The target is a Nudix hydrolase domain-containing protein from unclassified Candidatus Saccharibacteria.

Target sequence: MPHIHTLDGQHDITVSAYIVRMQDDEPLVLVHMHRKLGKLMQAGGHIELAETPWAALAHELAEETGYQLNELSVLQPTKQLPTLEHAVIHPVPLLVNTHRVNAEHYHSDLCYAFIARAIPARAQAEGEADDIRWLTLPELQCEVASGTALEDVYEIYTHIVTQCLERYEWVYADAFSIADPVDLVF

Starting minibinder sequence: SPREQHQENLRLWFRVSAKGDKGSPLYEEWREYLRAYFKAQEAGDPAAADFYGREAVRVAREILQ

Computed backbone of the complex, before any changes:
Amino acid sequence: MPHIHTLDGQHDITVSAYIVRMQDDEPLVLVHMHRKLGKLMQAGGHIELAETPWAALAHELAEETGYQLNELSVLQPTKQLPTLEHAVIHPVPLLVNTHRVNAEHYHSDLCYAFIARAIPARAQAEGEADDIRWLTLPELQCEVASGTALEDVYEIYTHIVTQCLERYEWVYADAFSIADPVDLVF
Amino acid sequence: SPREQHQENLRLWFRVSAKGDKGSPLYEEWREYLRAYFKAQEAGDPAAADFYGREAVRVAREILQ
């Protein structure tokens, strides 16, 4: 996959979903077990050649968490967006970071923050996947301290829960199209 | 709209919970309305959902002012 593997010193682009919900007046954050790293992480993955960033995120959400976009709100700087004639407007990432994944390779990660009302509808009907966990922030911090979760995951979730929920608009995630634009720009 | 009311109540739930005002009479009133709101949504009762949703918002905003 050309965009998944790069030459030394090159960057690959990924999407990540940080998902928060309320239970018993306490925020819970979603993590899943990353098989290769053996660590609890946010949902996410590479953007494939045939995918827009938003379509890639919808794909990873469905595969890794079972969420559909119509079950989620995404944090946005504004809910007032223009309509473009020949382009599809995607949601703005909450943040973008670059991190080193091994000695020679980097990921530039488009990080999106989501709010969920409930566990995924699929999980309510079929049971939750074995590798998904909902943790409080203190529980996630304990997983970091024991080496089973990444510190950056805890830092980003803490930033979302303590800093972002009041400062950002909550826009329905299904308001943003996963389809490719139809007409040429030119 | 029902989706906008749902989102507003969910947002206020996070804000009220973060304030740490648990146990006050106003907090208890808000929790009762919020629970009734979610129950009415689950039951498919749009009139009850509209009423409890508006009352939950009103009390939440009073807590946060």

All structures and binding outcomes here come from computation, and none has been measured.

## Step 1: Trp13 and Phe14

Two swaps in the binder's first helix come together: tryptophan 13 to tyrosine and phenylalanine 14 to leucine. Trp13 rests on the target's Met22 and hydrogen-bonds to its Asp25. Phe14 sits in a largely hydrophobic patch formed by the target's Val20, Arg21, Met22, Ile115, Leu165 and Trp170.

Predicted binding is weaker than for the starting design, and no reliable pose emerges. The smaller side chains may fill this surface less well, though neither swap can be blamed individually.

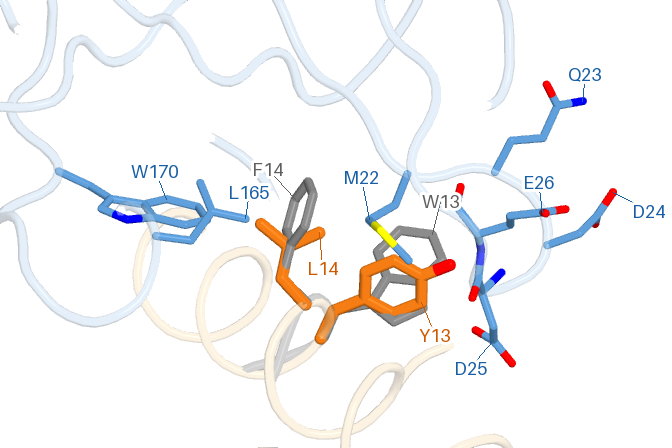
Tryptophan 13 to tyrosine and phenylalanine 14 to leucine, overlaid on the earlier pose, with old side chains gray, new ones orange and target residues, including Met22, Asp25 and Trp170, blue. Dashes in these pictures mark polar contacts in a single prediction; the text goes by what most predictions agree on, which may be fewer bonds.

## Step 2: Gln7

The swap is glutamine 7 to glutamate. Gln7 lies against the target's Trp170 and Tyr172, hydrogen-bonding to its Ser73 and Trp170 backbone.

The variant underperforms in silico, and its placement is uncertain. Glutamate cannot donate a hydrogen bond as glutamine does, which may matter beside the target's backbone.

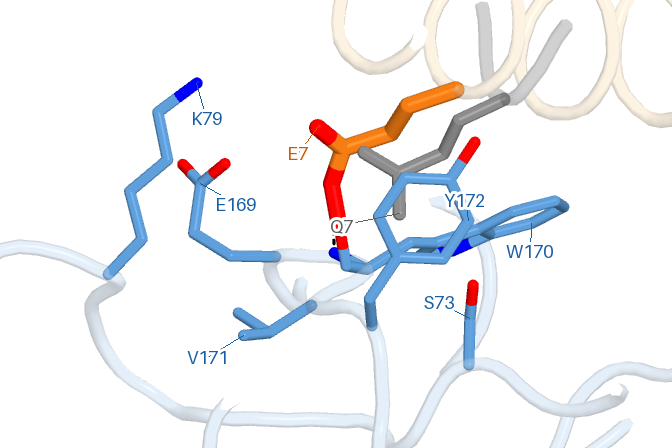
Glutamine 7 to glutamate, near the target's Ser73, Trp170 and Tyr172.

## Step 3: Arg3

Near the start of the first helix, the swap is arginine 3 to glutamine. Arg3 forms a salt bridge with the target's Asp174 and meets its Tyr172 through packing and a backbone hydrogen bond.

Predicted affinity is lower, with no dependable pose. Glutamine is shorter and neutral, so both reach and charge may be missed.

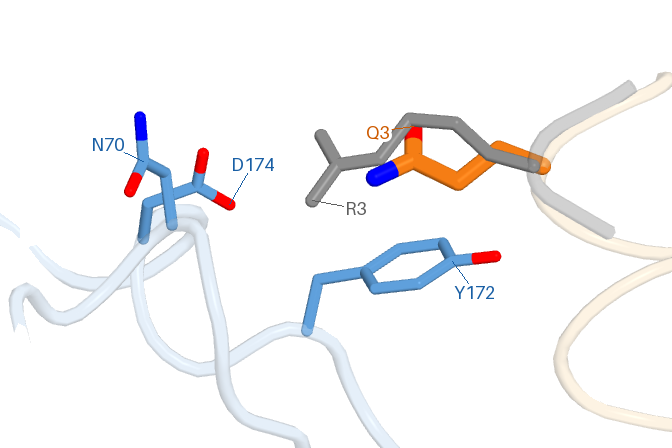
Arginine 3 to glutamine, overlaid on the earlier pose beside the target's Asn70, Tyr172 and Asp174.

## Step 4: His6

One turn along the helix, the swap is histidine 6 to glutamate. His6 leans against the target's Arg117.

This design is far superior by the score and becomes the running best. Glu6 keeps the packing and adds a salt bridge to Arg117. The likely benefit is a full negative charge facing the arginine, where histidine is mostly neutral.

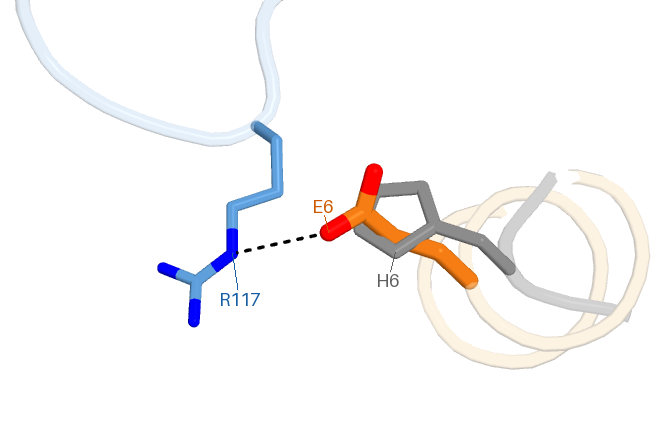
Histidine 6 to glutamate, beside the target's Arg117.

## Step 5: Gln7

With Glu6 in place, glutamine 7 to glutamate is tried again. Gln7 still hydrogen-bonds to the target's Ser73 and Trp170 backbone and touches its Trp170 and Tyr172.

Predicted binding is much weaker than for the running best. Glu7 stays against Trp170 and pairs with the target's Lys79, but gives up its hydrogen bonds and Tyr172 contact. The binder's Arg3 and Glu4 lose their backbone bonds with Tyr172, and Arg3 its bridge to Asp174. The new ion pair, and a hydrogen bond gained by the binder's Ser17, apparently cannot offset this loosening.

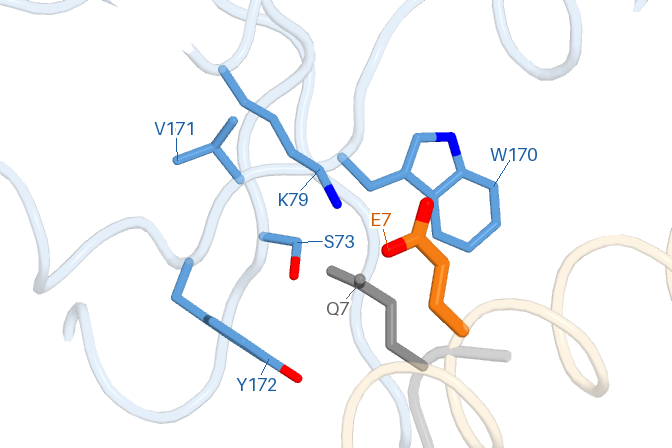
Glutamine 7 to glutamate, among the target's Ser73, Lys79, Trp170 and Tyr172.

## Step 6: Glu4 and Phe14

The swaps are glutamate 4 to glutamine and phenylalanine 14 to lysine. Glu4 makes a backbone hydrogen bond with the target's Tyr172, while Phe14 occupies the hydrophobic patch, now also touching the target's Pro27.

Together they are expected to reduce affinity sharply, and the binder cannot be placed with confidence. Burying a charge among nonpolar groups is the likelier cost, although the swaps are not tested separately.

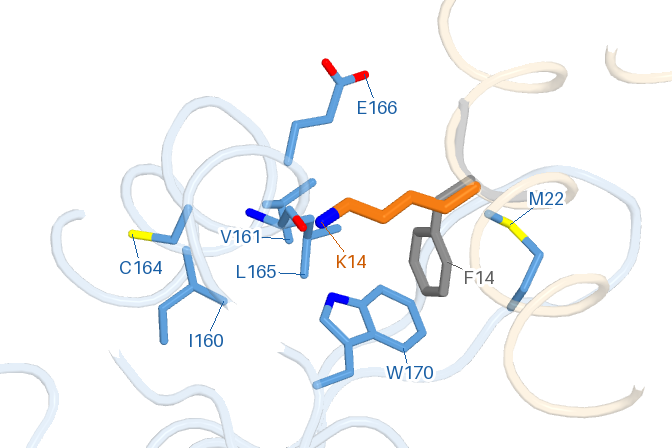
Phenylalanine 14 to lysine, overlaid on the earlier pose near the target's Met22, Leu165 and Trp170.

## Step 7: Phe38

In the binder's second helix, the swap is phenylalanine 38 to tyrosine. Phe38 lies against the target's Arg117.

Predicted affinity is about the same, and Phe38 stays. Tyr38 makes no lasting target contact, the binder's Gln41 loses a hydrogen bond to Arg117, and its Phe14 leaves the target's Ile115. These contacts seem to contribute little.

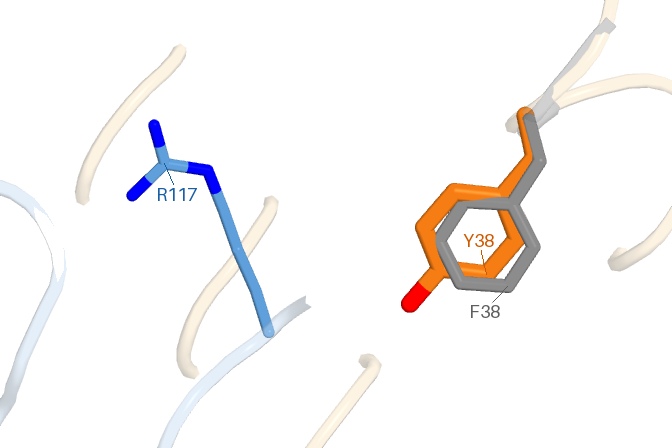
Phenylalanine 38 to tyrosine, with the target's Arg117.

## Step 8: Phe14 and Lys22

This step combines phenylalanine 14 to aspartate with lysine 22 to histidine. Phe14 fills the hydrophobic patch, whereas Lys22, in a binder loop, only grazes the target's Asp25.

The pair underperforms badly in silico and yields no credible pose. Aspartate is short, charged and costly to strip of water, making it the more plausible culprit, though it is not isolated here.

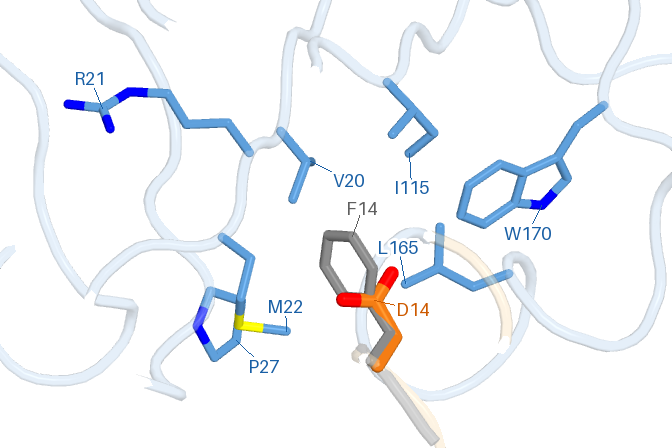
Phenylalanine 14 to aspartate, overlaid on the earlier pose among the target's Val20, Met22, Leu165 and Trp170.

## Step 9: Leu10

The swap is leucine 10 to threonine. Leu10 touches the target's Arg117 and Trp170.

The variant is roughly level by the score, so Leu10 is retained. Thr10 keeps only the Trp170 contact, and the binder's Gln41 again lets go of Arg117. A smaller, partly polar side chain appears sufficient here.

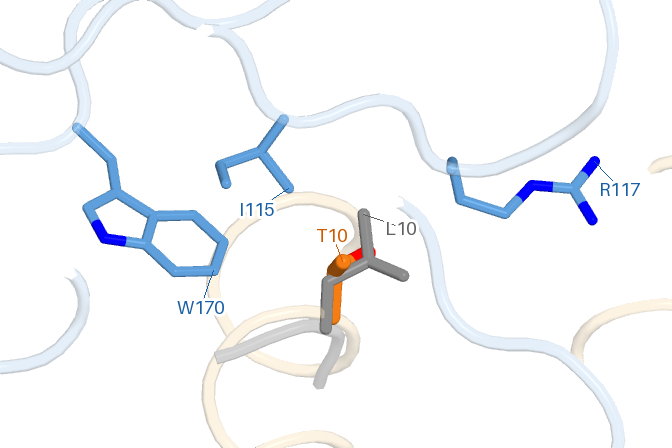
Leucine 10 to threonine, near the target's Ile115, Arg117 and Trp170.

## Step 10: Trp13

The swap is tryptophan 13 to lysine. Trp13 covers the target's Met22 and hydrogen-bonds to its Asp25.

Predicted affinity is far lower, and no pose is trustworthy. Lysine could in principle pair with Asp25, but its flexible chain is probably a poor substitute for a broad ring over the methionine.

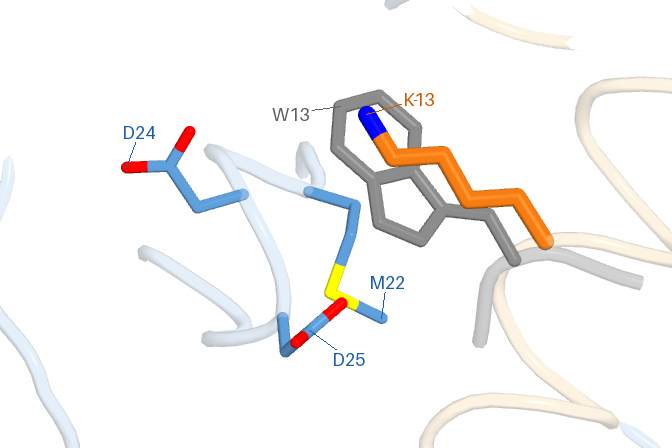
Tryptophan 13 to lysine, beside the target's Met22, Asp24 and Asp25.

## Step 11: Arg3

Here the swap is arginine 3 to methionine. Arg3 contacts the target's Tyr172 and pairs with its Asp174.

This design is markedly inferior by the score. Met3 preserves the packing and backbone bond with Tyr172 but cannot form the salt bridge. The binder's Glu4 and Gln7 lose hold of Tyr172, and its Phe14 of the target's Ile115. A long side chain seems inadequate without arginine's charged tip.

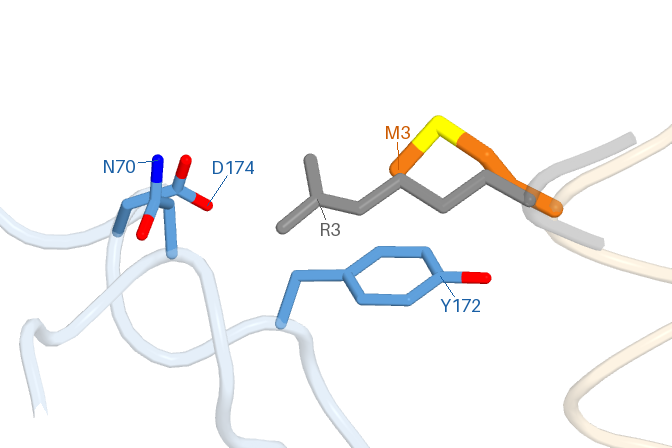
Arginine 3 to methionine, near the target's Asn70, Tyr172 and Asp174.

## Step 12: Arg3

The swap is arginine 3 to leucine, again replacing the residue that spans the target's Tyr172 and Asp174.

Leucine is expected to reduce affinity greatly. Only the backbone bond with Tyr172 survives at this position. Farther away, the binder's Phe38 and Gln41 lose the target's Arg117, and its Phe14 loses Ile115. These distant changes suggest that Arg3 helps seat the whole binder.

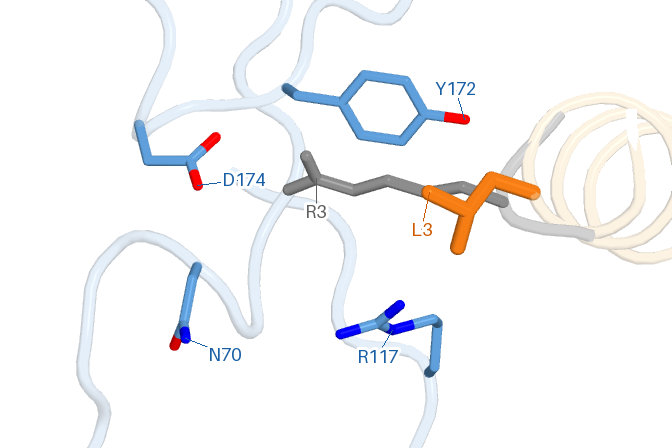
Arginine 3 to leucine, with the target's Arg117, Tyr172 and Asp174.

## Step 13: Glu4 and Phe14

Glutamate 4 to leucine accompanies phenylalanine 14 to tyrosine. Glu4 has its backbone bond with the target's Tyr172, and Phe14 sits in the hydrophobic patch.

Against the running best, predicted binding is weaker. Leu4 merely brushes Tyr172, and Tyr14 keeps most of the patch but loses the target's Arg21 and Ile115. The binder's Gln7 also parts from Ser73 and Tyr172. The cost could lie in a poorly accommodated hydroxyl, a loosened helix end, or both.

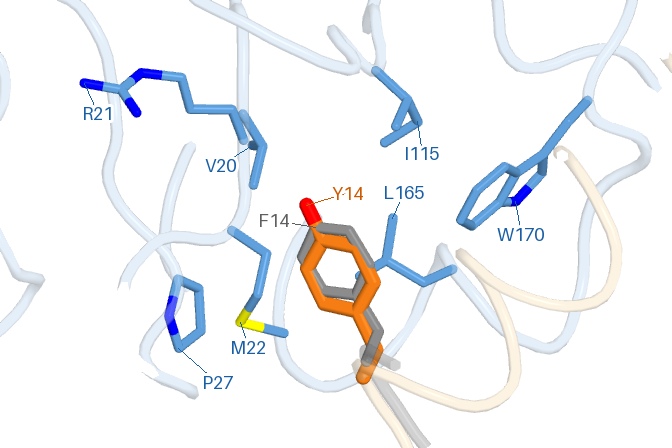
Phenylalanine 14 to tyrosine, among the target's Val20, Met22, Pro27, Leu165 and Trp170.

## Step 14: Arg3

The swap is arginine 3 to asparagine, at the contact with the target's Tyr172 and Asp174.

In silico, the variant underperforms by a wide margin, leaving the pose unresolved. As with glutamine, polarity alone does not seem to replace arginine's length and charge.

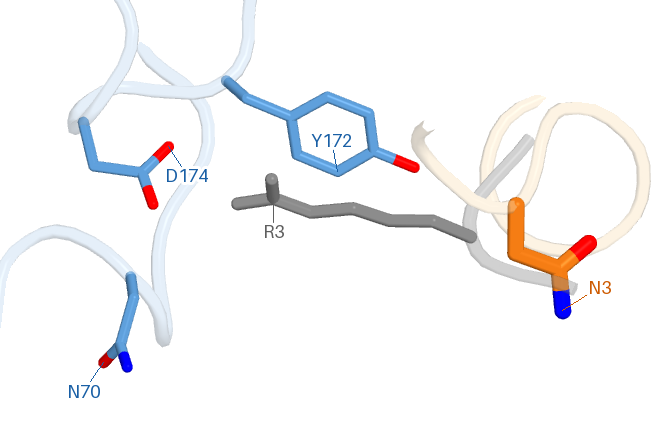
Arginine 3 to asparagine, overlaid on the earlier pose near the target's Asn70, Tyr172 and Asp174.

## Step 15: Lys22

In the binder's loop, the swap is lysine 22 to glutamine. Lys22 just skims the target's Asp25.

Predicted binding is essentially unchanged, and the swap is not kept. Gln22 has no persistent target contact, consistent with a peripheral position whose charge matters little.

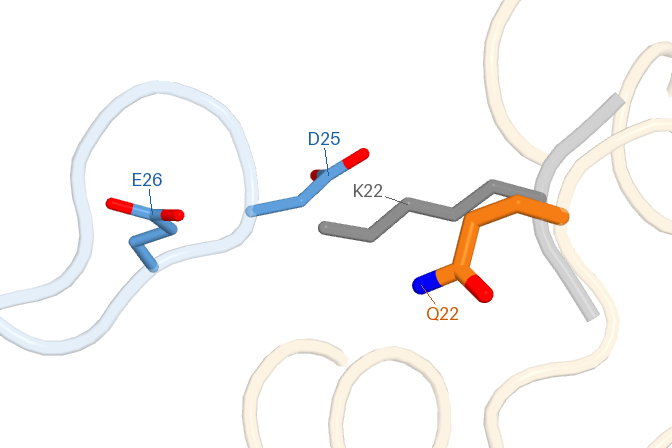
Lysine 22 to glutamine, near the target's Asp25 and Glu26.

## Step 16: Ser17

Late in the first helix, the swap is serine 17 to tryptophan. Ser17 touches the target's Asp25.

The variant outperforms the running best in silico and replaces it. Trp17 reaches the target's Pro27 and Val161, probably extending the hydrophobic contact around the binder's Phe14. In the second helix, Leu34 and Arg35 settle against the target's Asp24, and Arg35 bridges to its Asp25. These gains seem to outweigh losing the Arg3 backbone bond with Tyr172, the Trp13 hydrogen bond and the Phe14 contact with Ile115.

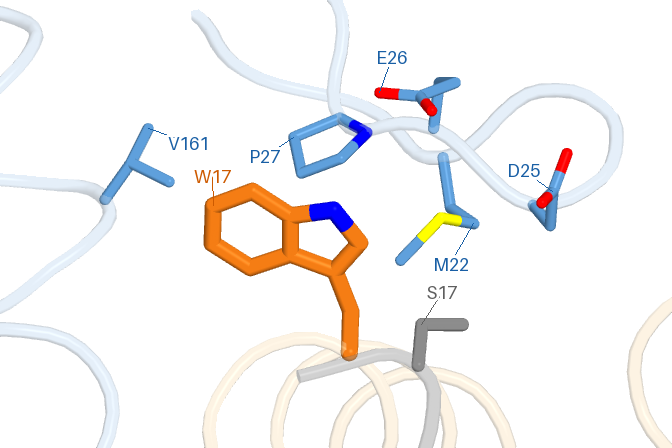
Serine 17 to tryptophan, with the target's Asp25, Pro27 and Val161.

## Step 17: Arg3 and Arg31

The swaps are arginine 3 to glutamate and arginine 31 to histidine. Arg3 touches the target's Tyr172, bridges to its Asp174 and hydrogen-bonds to its Asn70 backbone, close to the like-charged Arg117. Arg31, in the second helix, forms a salt bridge with the target's Asp25.

Predicted affinity is lower. Glu3 scarcely reaches Tyr172, and His31 holds Asp25 by a hydrogen bond instead. The binder's Arg35 loses Asp24 and Asp25, though its Lys22 gains a bridge to the target's Glu26. Removing positive charge near the target's aspartates is a plausible cause, but each swap's share is unknown.

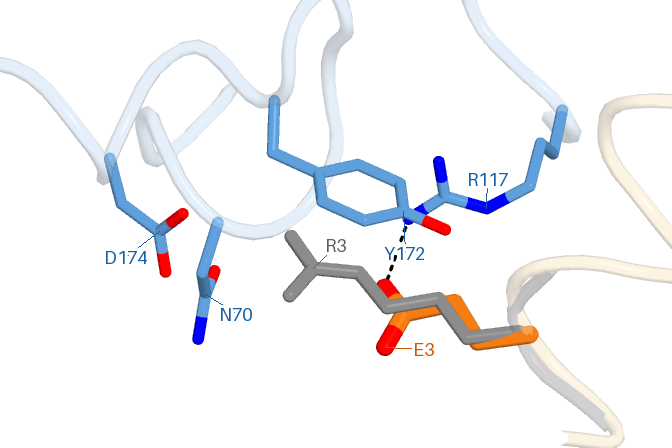
Arginine 3 to glutamate, near the target's Asn70, Arg117, Tyr172 and Asp174.

## Step 18: Gln7 and Ala18

Glutamine 7 to glutamate is paired with alanine 18 to leucine. Gln7 retains its contacts with the target's Ser73, Trp170 and Tyr172, while Ala18 has no regular partner.

The combination is expected to enhance affinity and becomes the running best. Leu18 meets the target's Thr162. Glu7 keeps the Ser73 hydrogen bond and Trp170 packing, and now bridges to the target's Arg117. The binder's Arg3 trades Asp174 for hydrogen bonds to the target's Ser73 and Leu72 backbone, and Glu4 loses its bond with Tyr172. Since Glu7 alone is unfavorable in earlier backgrounds, the gain may come from Leu18, from Glu7's altered surroundings, or from both.

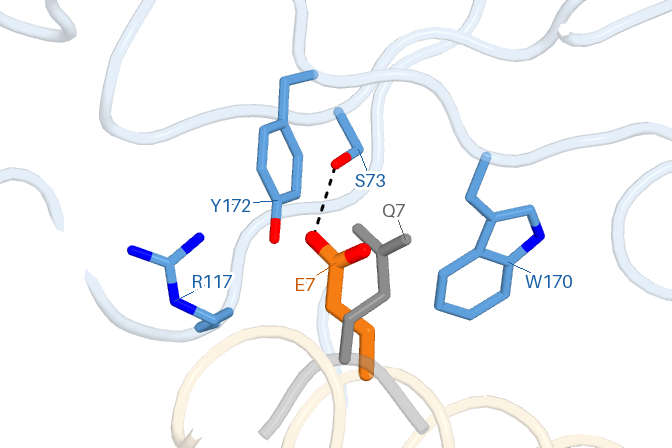
Glutamine 7 to glutamate, among the target's Ser73, Arg117, Trp170 and Tyr172.

## What the target favors

The best design overall carries Glu6, Glu7, Trp17 and Leu18. It is far superior to the start by the score, and its interface is predicted with confidence.

Final sequence: SPREQEEENLRLWFRVWLKGDKGSPLYEEWREYLRAYFKAQEAGDPAAADFYGREAVRVAREILQ

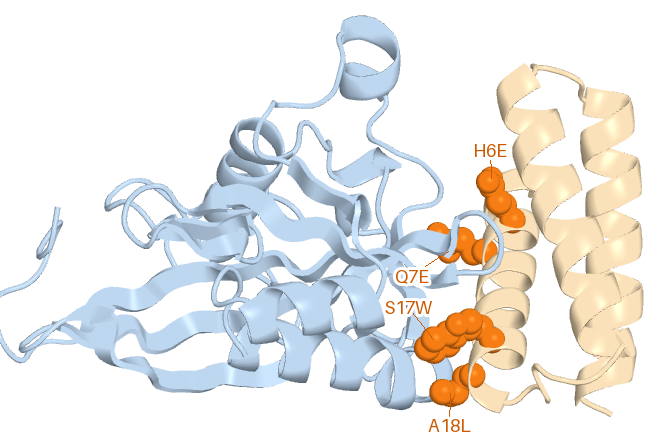
The final complex, with the target pale blue, the binder pale orange and side chains that differ from the start as orange spheres.

The predictions favor a first helix with large hydrophobic side chains toward one end: Trp13 over the target's Met22, Phe14 in the patch around its Val20, Leu165 and Trp170, and Trp17 on its Pro27 and Val161. Leu18 extends this surface, though its separate value is untested.

Toward the other end, they favor glutamate at binder position 6, facing the target's Arg117, and arginine at position 3, where length and a charged, hydrogen-bonding tip seem to matter more than any single partner. Position 7 depends on context, with glutamate favored only in the design that also holds Trp17 and Leu18. The binder's Arg11, never varied, hydrogen-bonds to the target's backbone, while its Arg31 and Arg35 complement the target's Asp25.

Binder positions 10, 22 and 38 tolerate threonine, glutamine and tyrosine, respectively. The predictions argue against replacing Arg3, putting lysine at position 13, or placing a charge at position 14, although Phe14 is only ever changed alongside another residue.